A nanobody against Amycolatopsis EACC1

Target, the effector-associated constant component EACC1 from Amycolatopsis (possibly one domain of it): MSDSEPTLELRVHRGGNAVLTERLTRELYAELNEFEDVVMRYAPPAPPGENSKSAVADAVTLWAFLSTAATVTGTVLVQAIKTWAEAKRCTVRLTIGDAEIELPQGLDDAQERVIVKLLEERRS

Starting nanobody: QVQLQESGGGLVQPGGSLRLSCAASGLTDSRYIMGWFRQAPGKEREFVAMIRTSSGTTDYADSVKGRFTISRDNGKNTVYLQMDSLKPEDTAVYYCAASRIRTDTYYDEEIYGSWGQGTQVTVSS

Modelled complex:
């Protein structure tokens, strides 16, 4: 398995219940894995010493890999994540390279265009 | 939608001071990067200063460090740029910009989704 960086990292946040957060994370994994040419993986655990005191409520990080030949666009993918998060009443933290934003509350139309641009640049 | 409006530009003599303001509306939380950029005639727009509203962290372009100070109004979504010891080279249209993206590449104008219309600063005797 390559050590290449993912196109996109995702973490689900739903306060209060680690079991629910873990379930939602698995649901998001399944939801996004339905897209053609999107490959989903669970990220390796964080290194010791960095969140070593973190509660069980911290969500597992998901990795998404998108090929340049994929029929799914960054706009479609970002909108799907936003819509999913709204429906589940949770927050999804997206990380694209060093850029990070939270959905759905952190994404208006102008900022969405920036995020989609960053995502499309990274997939190539 | 985030809307930004700059004010406070004008004509000032070298060595003088101006304070620019950027009023923001449509910001619903405190997790923003607010930046100032400037564009002199015939030149590309360049980074001047930034502030992270969540932490208060600031940074400045080398050309203005020590002369300009960015600050924020705690009770309102207003960001200020205090410009002291102004030089003719500071003459430009100054723009404020906002981004909900957390990044260390805050000097890159591409990460900013919202921009003001700009305010002219002219430093001339």
């Amino acid at each position: 398995m390559s050590d290449s960086e993912p196109t996109l990292e995702l973490r689900v946040h739903r306060g209060g219940n680690a079991v629910l957060t873990e379930r939602l994370t698995r649901e998001l994994y399944a939801e996004l894995n339905e897209f053609e040419d999107v490959v989903m993986r669970y990220a390796p655990p964080a290194p010791p010493g960095e969140n070593s005191k973190s509660a069980v409520a911290d969500a597992v990080t998901l990795w998404a890999f998108l090929s340049t030949a994929a029929t799914v666009t960054g706009t479609v993918l970002v909108q799907a994540i936003k819509t999913w998060a709204e429906a589940k009443r949770c927050t999804v933290r997206l990380t694209i390279g060093d850029a990070e934003i939270e959905l759905p509350q952190g994404l208006d139309d102008a900022q969405e265009r920036v995020i989609v641009k960053l995502l499309e640049e990274r997939r190539s | 939608q985030v809307q930004l409006q700059e004010s406070g530009g004008g004509l000032v003599q070298p060595g003088g001071s101006l304070r620019l303001s950027c009023a923001a509306s449509g910001l619903t939380d405190s997790r923003y990067i607010m930046g100032w950029f400037r564009q002199a005639p015939g030149k590309e727009r360049e980074f001047v200063a930034m502030i992270r509203t969540s932490s208060g962290t600031t940074d400045y372009a080398d050309s203005v460090k020590g002369r300009f100070t960015i600050s924020r109004d705690n009770g309102k979504n207003t960001v200020y740029l205090q410009m002291d010891s102004l030089k003719p080279e500071d003459t430009a249209v100054y723009y404020c910009a906002a981004s909900r993206i957390r990044t260390d590449t805050y000097y890159d104008e591409e990460i900013y989704g919202s921009w003001g219309q700009g305010t002219q600063v002219t430093v001339s005797s």

The target site comprised a helix (Asp109 to Leu118), strand residues Arg93 and Ala99 to Glu102, and loop residues Asp98, Gln105, Gly106 and Asp108. The starting binder, the first lead, engaged it mainly through CDR3. Structures and outcomes alike were computed, so every statement about binding is a prediction. Numbering is sequential along each chain, not by an antibody scheme, and all substitutions were in the binder.

1. Arg31His + Ile101Met. Arg31 in CDR1 formed a salt bridge with target Glu102, while Ile101 in CDR3 packed against target Ala99, Gln111, Val114 and Ile115. The modelled interaction became much weaker, and no reliable complex emerged. Loss of the charge pair, a poorer hydrophobic fit, or both could have been responsible.

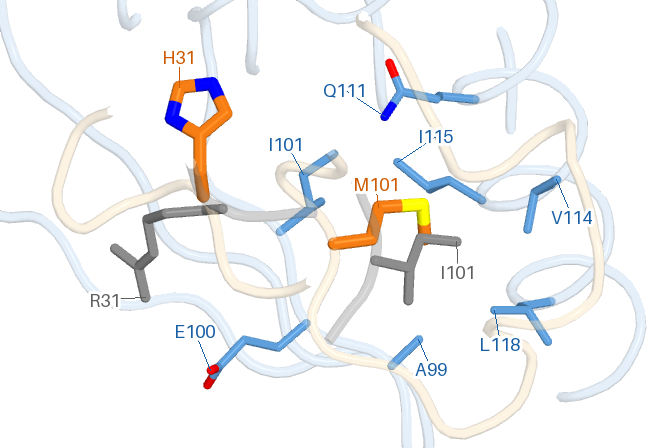
Arg31His + Ile101Met with target Ala99, Gln111, Val114 and Ile115 (old side chains gray, new ones orange, target residues blue). Here and below, any dashes link polar atoms that lie close in one sampled model; some don't hold up in repeat predictions, and the text doesn't count them.

2. Arg100Gln + Gly113Tyr. In CDR3, Arg100 hydrogen-bonded to the backbone of target Gln105 and Gly106 and lay against Gln111; Gly113 grazed target Ala110, Gln111 and Val114. By the model, this variant was far less likely to bind. Its placement was uncertain, but an aromatic ring so near the helix may have lacked room.

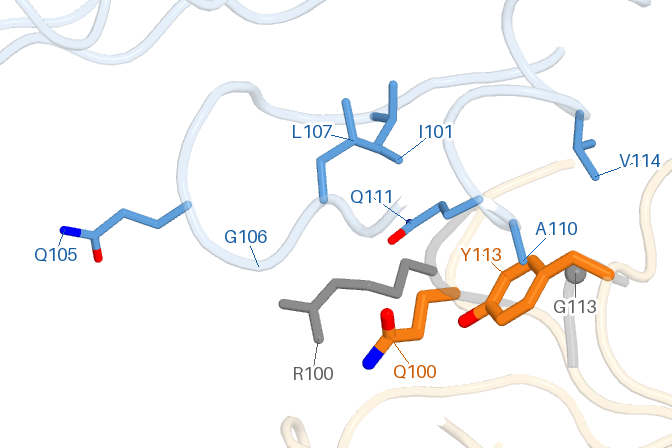
Arg100Gln + Gly113Tyr with target Gln105, Gly106, Ala110, Gln111 and Val114.

3. Ser99Val + Ile111Tyr. Both CDR3 residues hydrogen-bonded to target Gln111, Ile111 through its backbone. Predicted binding fell sharply, leaving no dependable pose. Valine lacks serine's hydroxyl and tyrosine adds bulk, but their effects could not be separated.

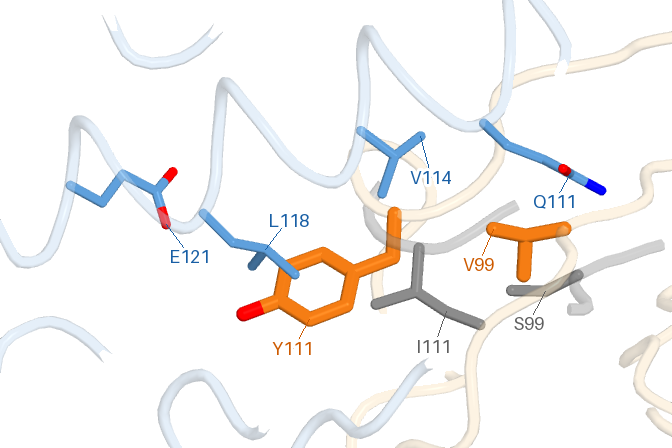
Ser99Val + Ile111Tyr with target Gln111, Val114 and Leu118.

4. Arg100Lys + Thr105Lys. Arg100 reached the target's Gln105–Gly106 loop, and Thr105 in CDR3 only brushed target Asp98. The modelled interaction was essentially unchanged, and the current lead was kept. Lys100 retained the hydrogen bonds to target Gly106 and Gln111 but lost that to Gln105. Lys105 rested against target Asp98 without a salt bridge, and binder Arg102 gained one with target Glu102. Small gains and losses may have cancelled.

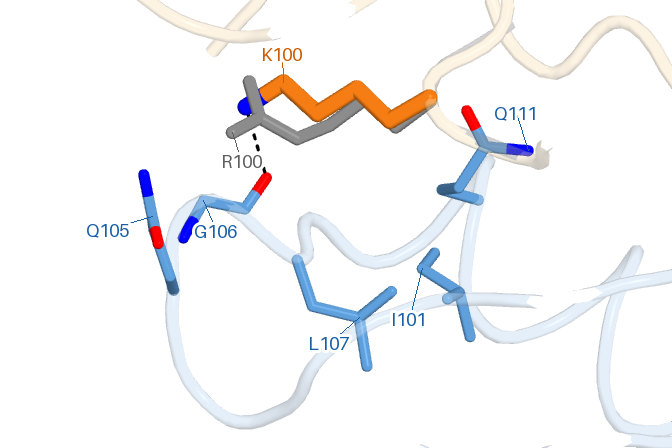
Arg100Lys with target Gln105, Gly106 and Gln111.

5. Ile101Thr + Tyr112Gly. Ile101 sat between the target's strand and helix, and Tyr112 in CDR3 made slight contact with target Val114. The model rated binding much less likely and found no convincing pose. Threonine offers less nonpolar surface, and removing the tyrosine ring may also have loosened CDR3.

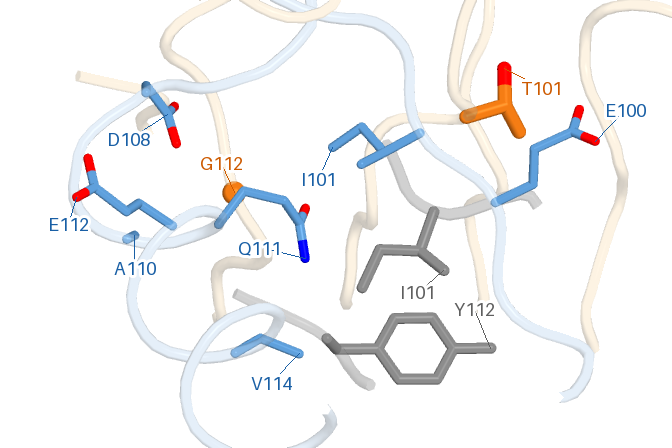
Ile101Thr + Tyr112Gly laid onto the earlier design's pose, with target Ala110, Gln111 and Val114.

6. Ile101Asn + Gly113Ile. Both original residues lay by target Gln111 and Val114, Ile101 closely and Gly113 marginally. A far weaker modelled interaction resulted, with no well-defined complex. An amide plausibly suited the nonpolar patch poorly, and isoleucine may have crowded the helix.

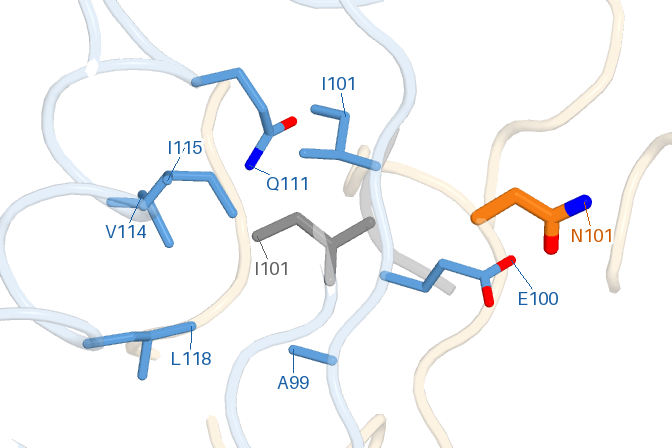
Ile101Asn laid onto the earlier design's pose, with target Ala99, Gln111, Val114 and Ile115.

7. Ile101Trp. This lone substitution replaced the side chain nestled among target Ala99, Gln111, Val114 and Ile115. It made binding far less likely by the model, and the binder could not be placed reliably. Hydrophobicity alone was apparently insufficient, suggesting that the patch selected for size and shape.

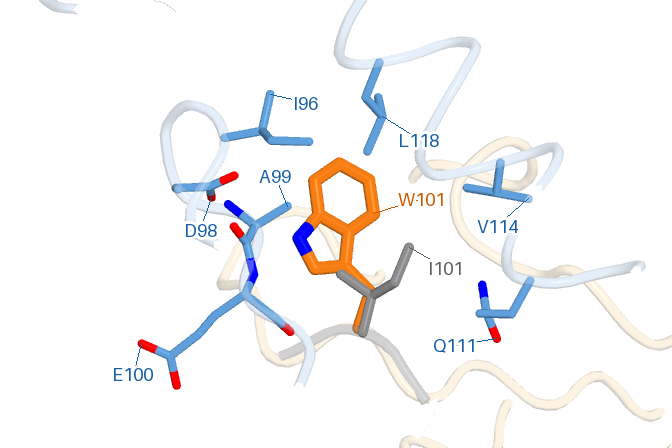
Ile101Trp laid onto the earlier design's pose, with target Ala99, Gln111, Val114 and Leu118.

8. Arg100Gly + Thr105Arg. Arg100 bonded to the backbone of target Gln105 and Gly106, whereas Thr105 scarcely reached target Asp98. The modelled interaction grew stronger, and this variant became the current lead. Gly100 kept the backbone hydrogen bond to target Gln111, Arg105 formed a salt bridge with target Asp98, and binder Thr28 now bonded to the target Gln105 backbone. Binder Thr103 lost its hold on target Asp98 and Ala99, while binder Asp104 no longer lay near the like-charged Asp98. Better charge matching may have helped, although neither substitution was tested alone.

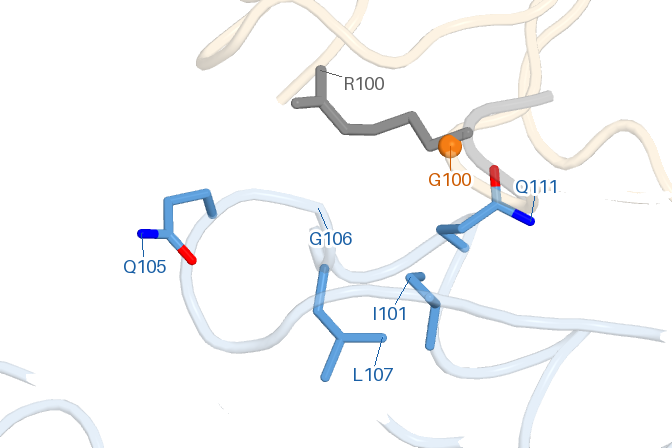
Arg100Gly with target Gln105, Gly106 and Gln111.

9. Arg31Gln + Ser99Ile. In the current lead, Arg31 had no consistent target contact and Ser99 only skirted target Gln111. Binding became much less likely in the model, with no trustworthy pose. These sparse contacts did not explain the drop, though position 99 may have had little room for a branched side chain.

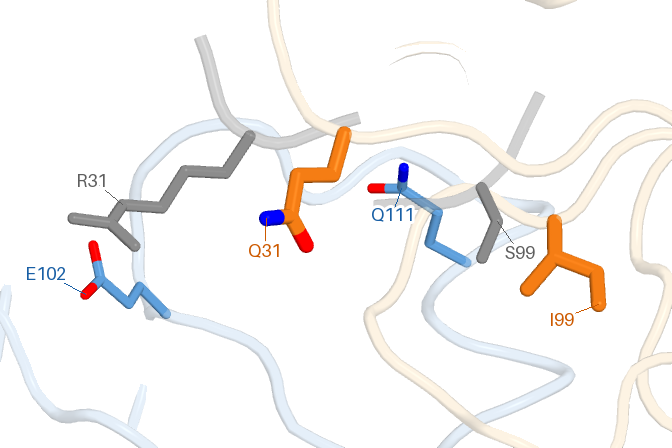
Arg31Gln + Ser99Ile with target Glu102 and Gln111.

10. Glu110His + Gly113Leu. Glu110 in CDR3 lay near the like-charged target Glu121, and Gly113 bordered the target helix. The predicted interaction weakened greatly, and no stable placement was found. Any relief of charge repulsion may have been outweighed by leucine's bulk, or by losing an acid that had paired with target Lys117 in the starting design.

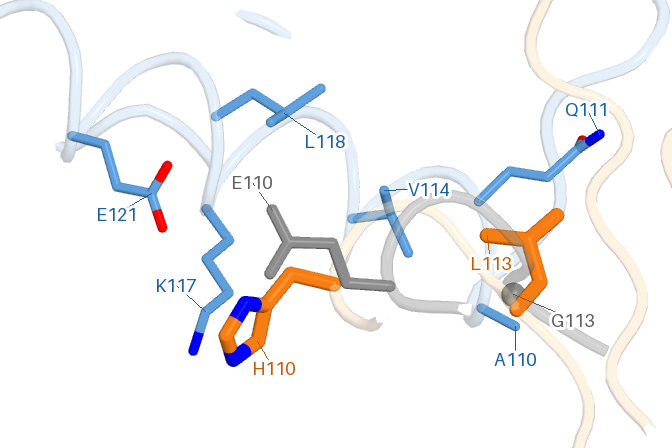
Glu110His + Gly113Leu with target Ala110, Val114, Lys117 and Glu121.

11. Gly100Leu + Gly113Ala. Gly100 made a backbone hydrogen bond to target Gln111, and Gly113 lightly touched target Ala110, Gln111 and Val114. By the model, binding was about as likely as before, so the current lead stood. Leu100 kept the bond and packed against target Gln111, while Ala113 met target Ala110 and Gln111. Among other shifts, binder Ile101 exchanged contact with target Ile115 for target Ile101, and binder Thr28 lost its hydrogen bond. A methyl group seemed to fit at position 113, but the added packing brought no net gain.

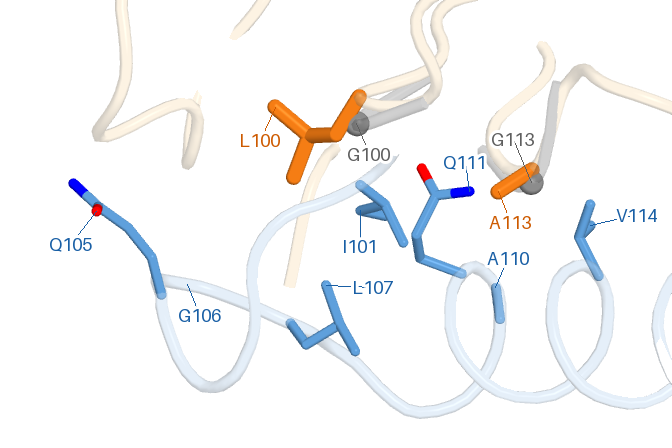
Gly100Leu + Gly113Ala with target Gly106, Ala110, Gln111 and Val114.

12. Gly113Val. The glycine lay at the edge of target Ala110, Gln111 and Val114. With this single change the modelled interaction was far weaker, and the pose became indeterminate. The position probably accommodated little more than alanine, consistent with the tyrosine, isoleucine and leucine variants.

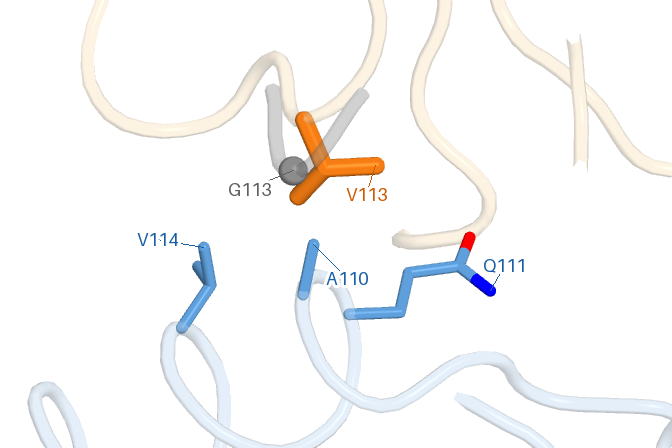
Gly113Val with target Ala110, Gln111 and Val114.

13. Ile101Ala + Tyr112Trp. Ile101 covered the patch around target Ala99, Val114 and Ile115, and Tyr112 grazed target Val114. The model judged this pair much less likely to bind and gave no credible complex. Alanine would probably leave the patch underfilled, although tryptophan may have contributed.

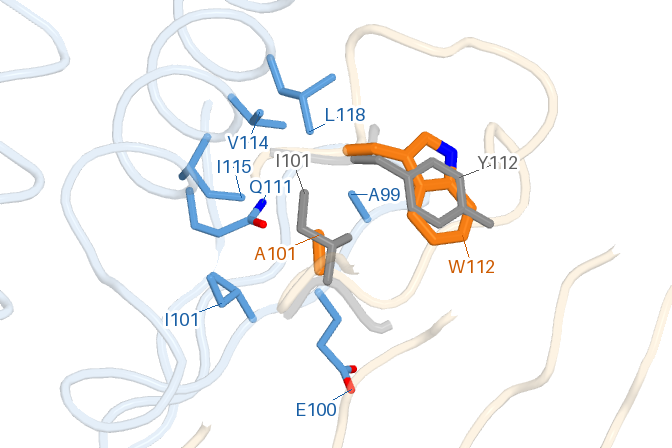
Ile101Ala + Tyr112Trp with target Ala99, Gln111, Val114 and Ile115.

14. Arg102Thr + Thr103Ile. In CDR3, Arg102 made a salt bridge and a backbone-to-backbone hydrogen bond with target Glu100; Thr103 hardly touched target Asp98 and Ala99. The modelled interaction strengthened, making this the current lead. Thr102 kept only the backbone bond, and Ile103 packed against target Asp98 and Ala99. Binder Ser30 gained a hydrogen bond to target Glu102, and binder Gln1 and Thr28 settled against target Asp108 and Gln105, respectively. Both new residues are β-branched and may have favored an extended backbone beside the target strand, but neither could be credited alone.

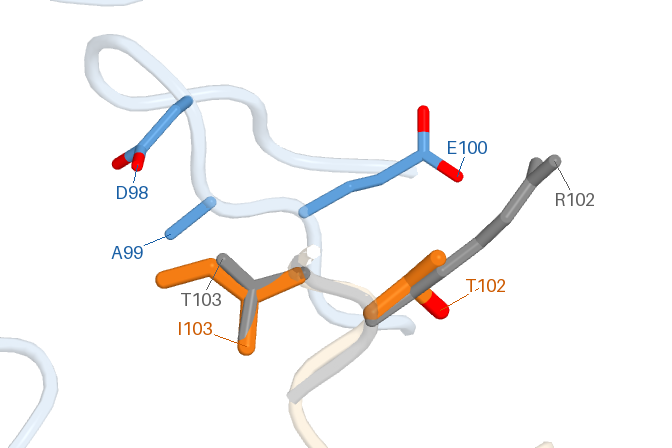
Arg102Thr + Thr103Ile with target Asp98, Ala99 and Glu100.

15. Ser30Ala. Ser30 in CDR1 hydrogen-bonded to target Glu102 and rested against target Gln105. The variant was more likely to bind, by the model, and replaced the current lead. Ala30 kept the packing but lost the hydrogen bond, while binder Ser99 regained its bond to target Gln111. The hydroxyl was apparently dispensable, though the contacts did not fully explain the gain.

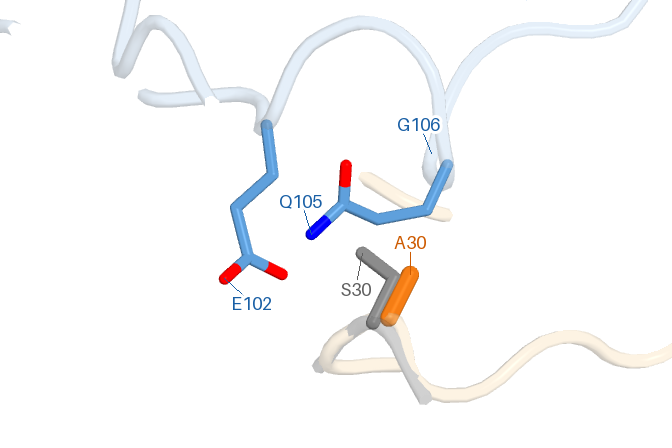
Ser30Ala with target Glu102, Gln105 and Gly106.

16. Ser99Asn + Gly100Thr. Both residues hydrogen-bonded to target Gln111, Gly100 through its backbone. The modelled interaction was much weaker. Asn99 made only glancing contact with target Gln111, although Thr100 kept its backbone bond and added one to target Gly106. In CDR1, Thr28 lost its packing against target Gln105, and Arg31 its backbone bond to target Glu102. Because position 100 had accepted larger residues, replacing Ser99 was the likelier cause, though this was not isolated.

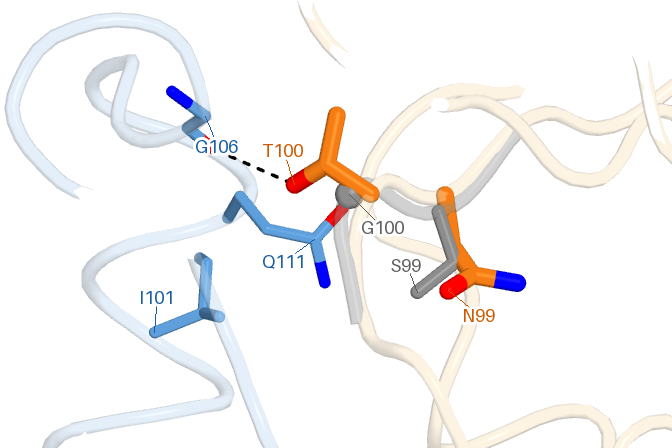
Ser99Asn + Gly100Thr with target Gly106 and Gln111.

The best design was variant 15, carrying Ser30Ala + Arg100Gly + Arg102Thr + Thr103Ile + Thr105Arg. It had a confidently modelled interface and was predicted to be far more likely to bind than the starting nanobody.

Final sequence: QVQLQESGGGLVQPGGSLRLSCAASGLTDARYIMGWFRQAPGKEREFVAMIRTSSGTTDYADSVKGRFTISRDNGKNTVYLQMDSLKPEDTAVYYCAASGITIDRYYDEEIYGSWGQGTQVTVSS

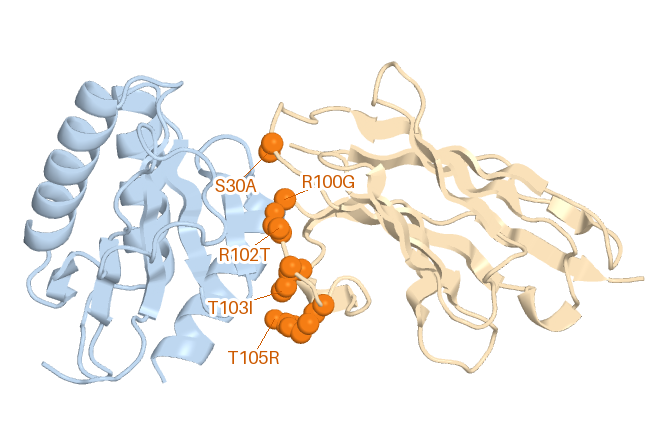
The final complex, with the target pale blue, the binder pale orange and side chains differing from the start as orange spheres.

Overall, the predictions favored a CDR3 fitted closely between the target's strand and helix. Isoleucine at binder position 101 covered target Ala99, Val114 and Ile115, while Ser99 and the backbones of binder residues 100, 111 and 113 hydrogen-bonded to target Gln111. Along the strand, the favored combination was binder Thr102 for backbone pairing with target Glu100 and a hydrophobic Ile103 against target Ala99. Binder Arg105, Arg31 and Glu110 supplied opposite charges to target Asp98, Glu102 and Lys117, respectively. In CDR1, a small nonpolar residue at position 30 suited target Gln105, and in CDR3, position 100 needed no side chain. The models argued against anything larger than alanine at binder position 113 and, mostly on the evidence of paired substitutions, against replacing Ile101 or enlarging Ser99.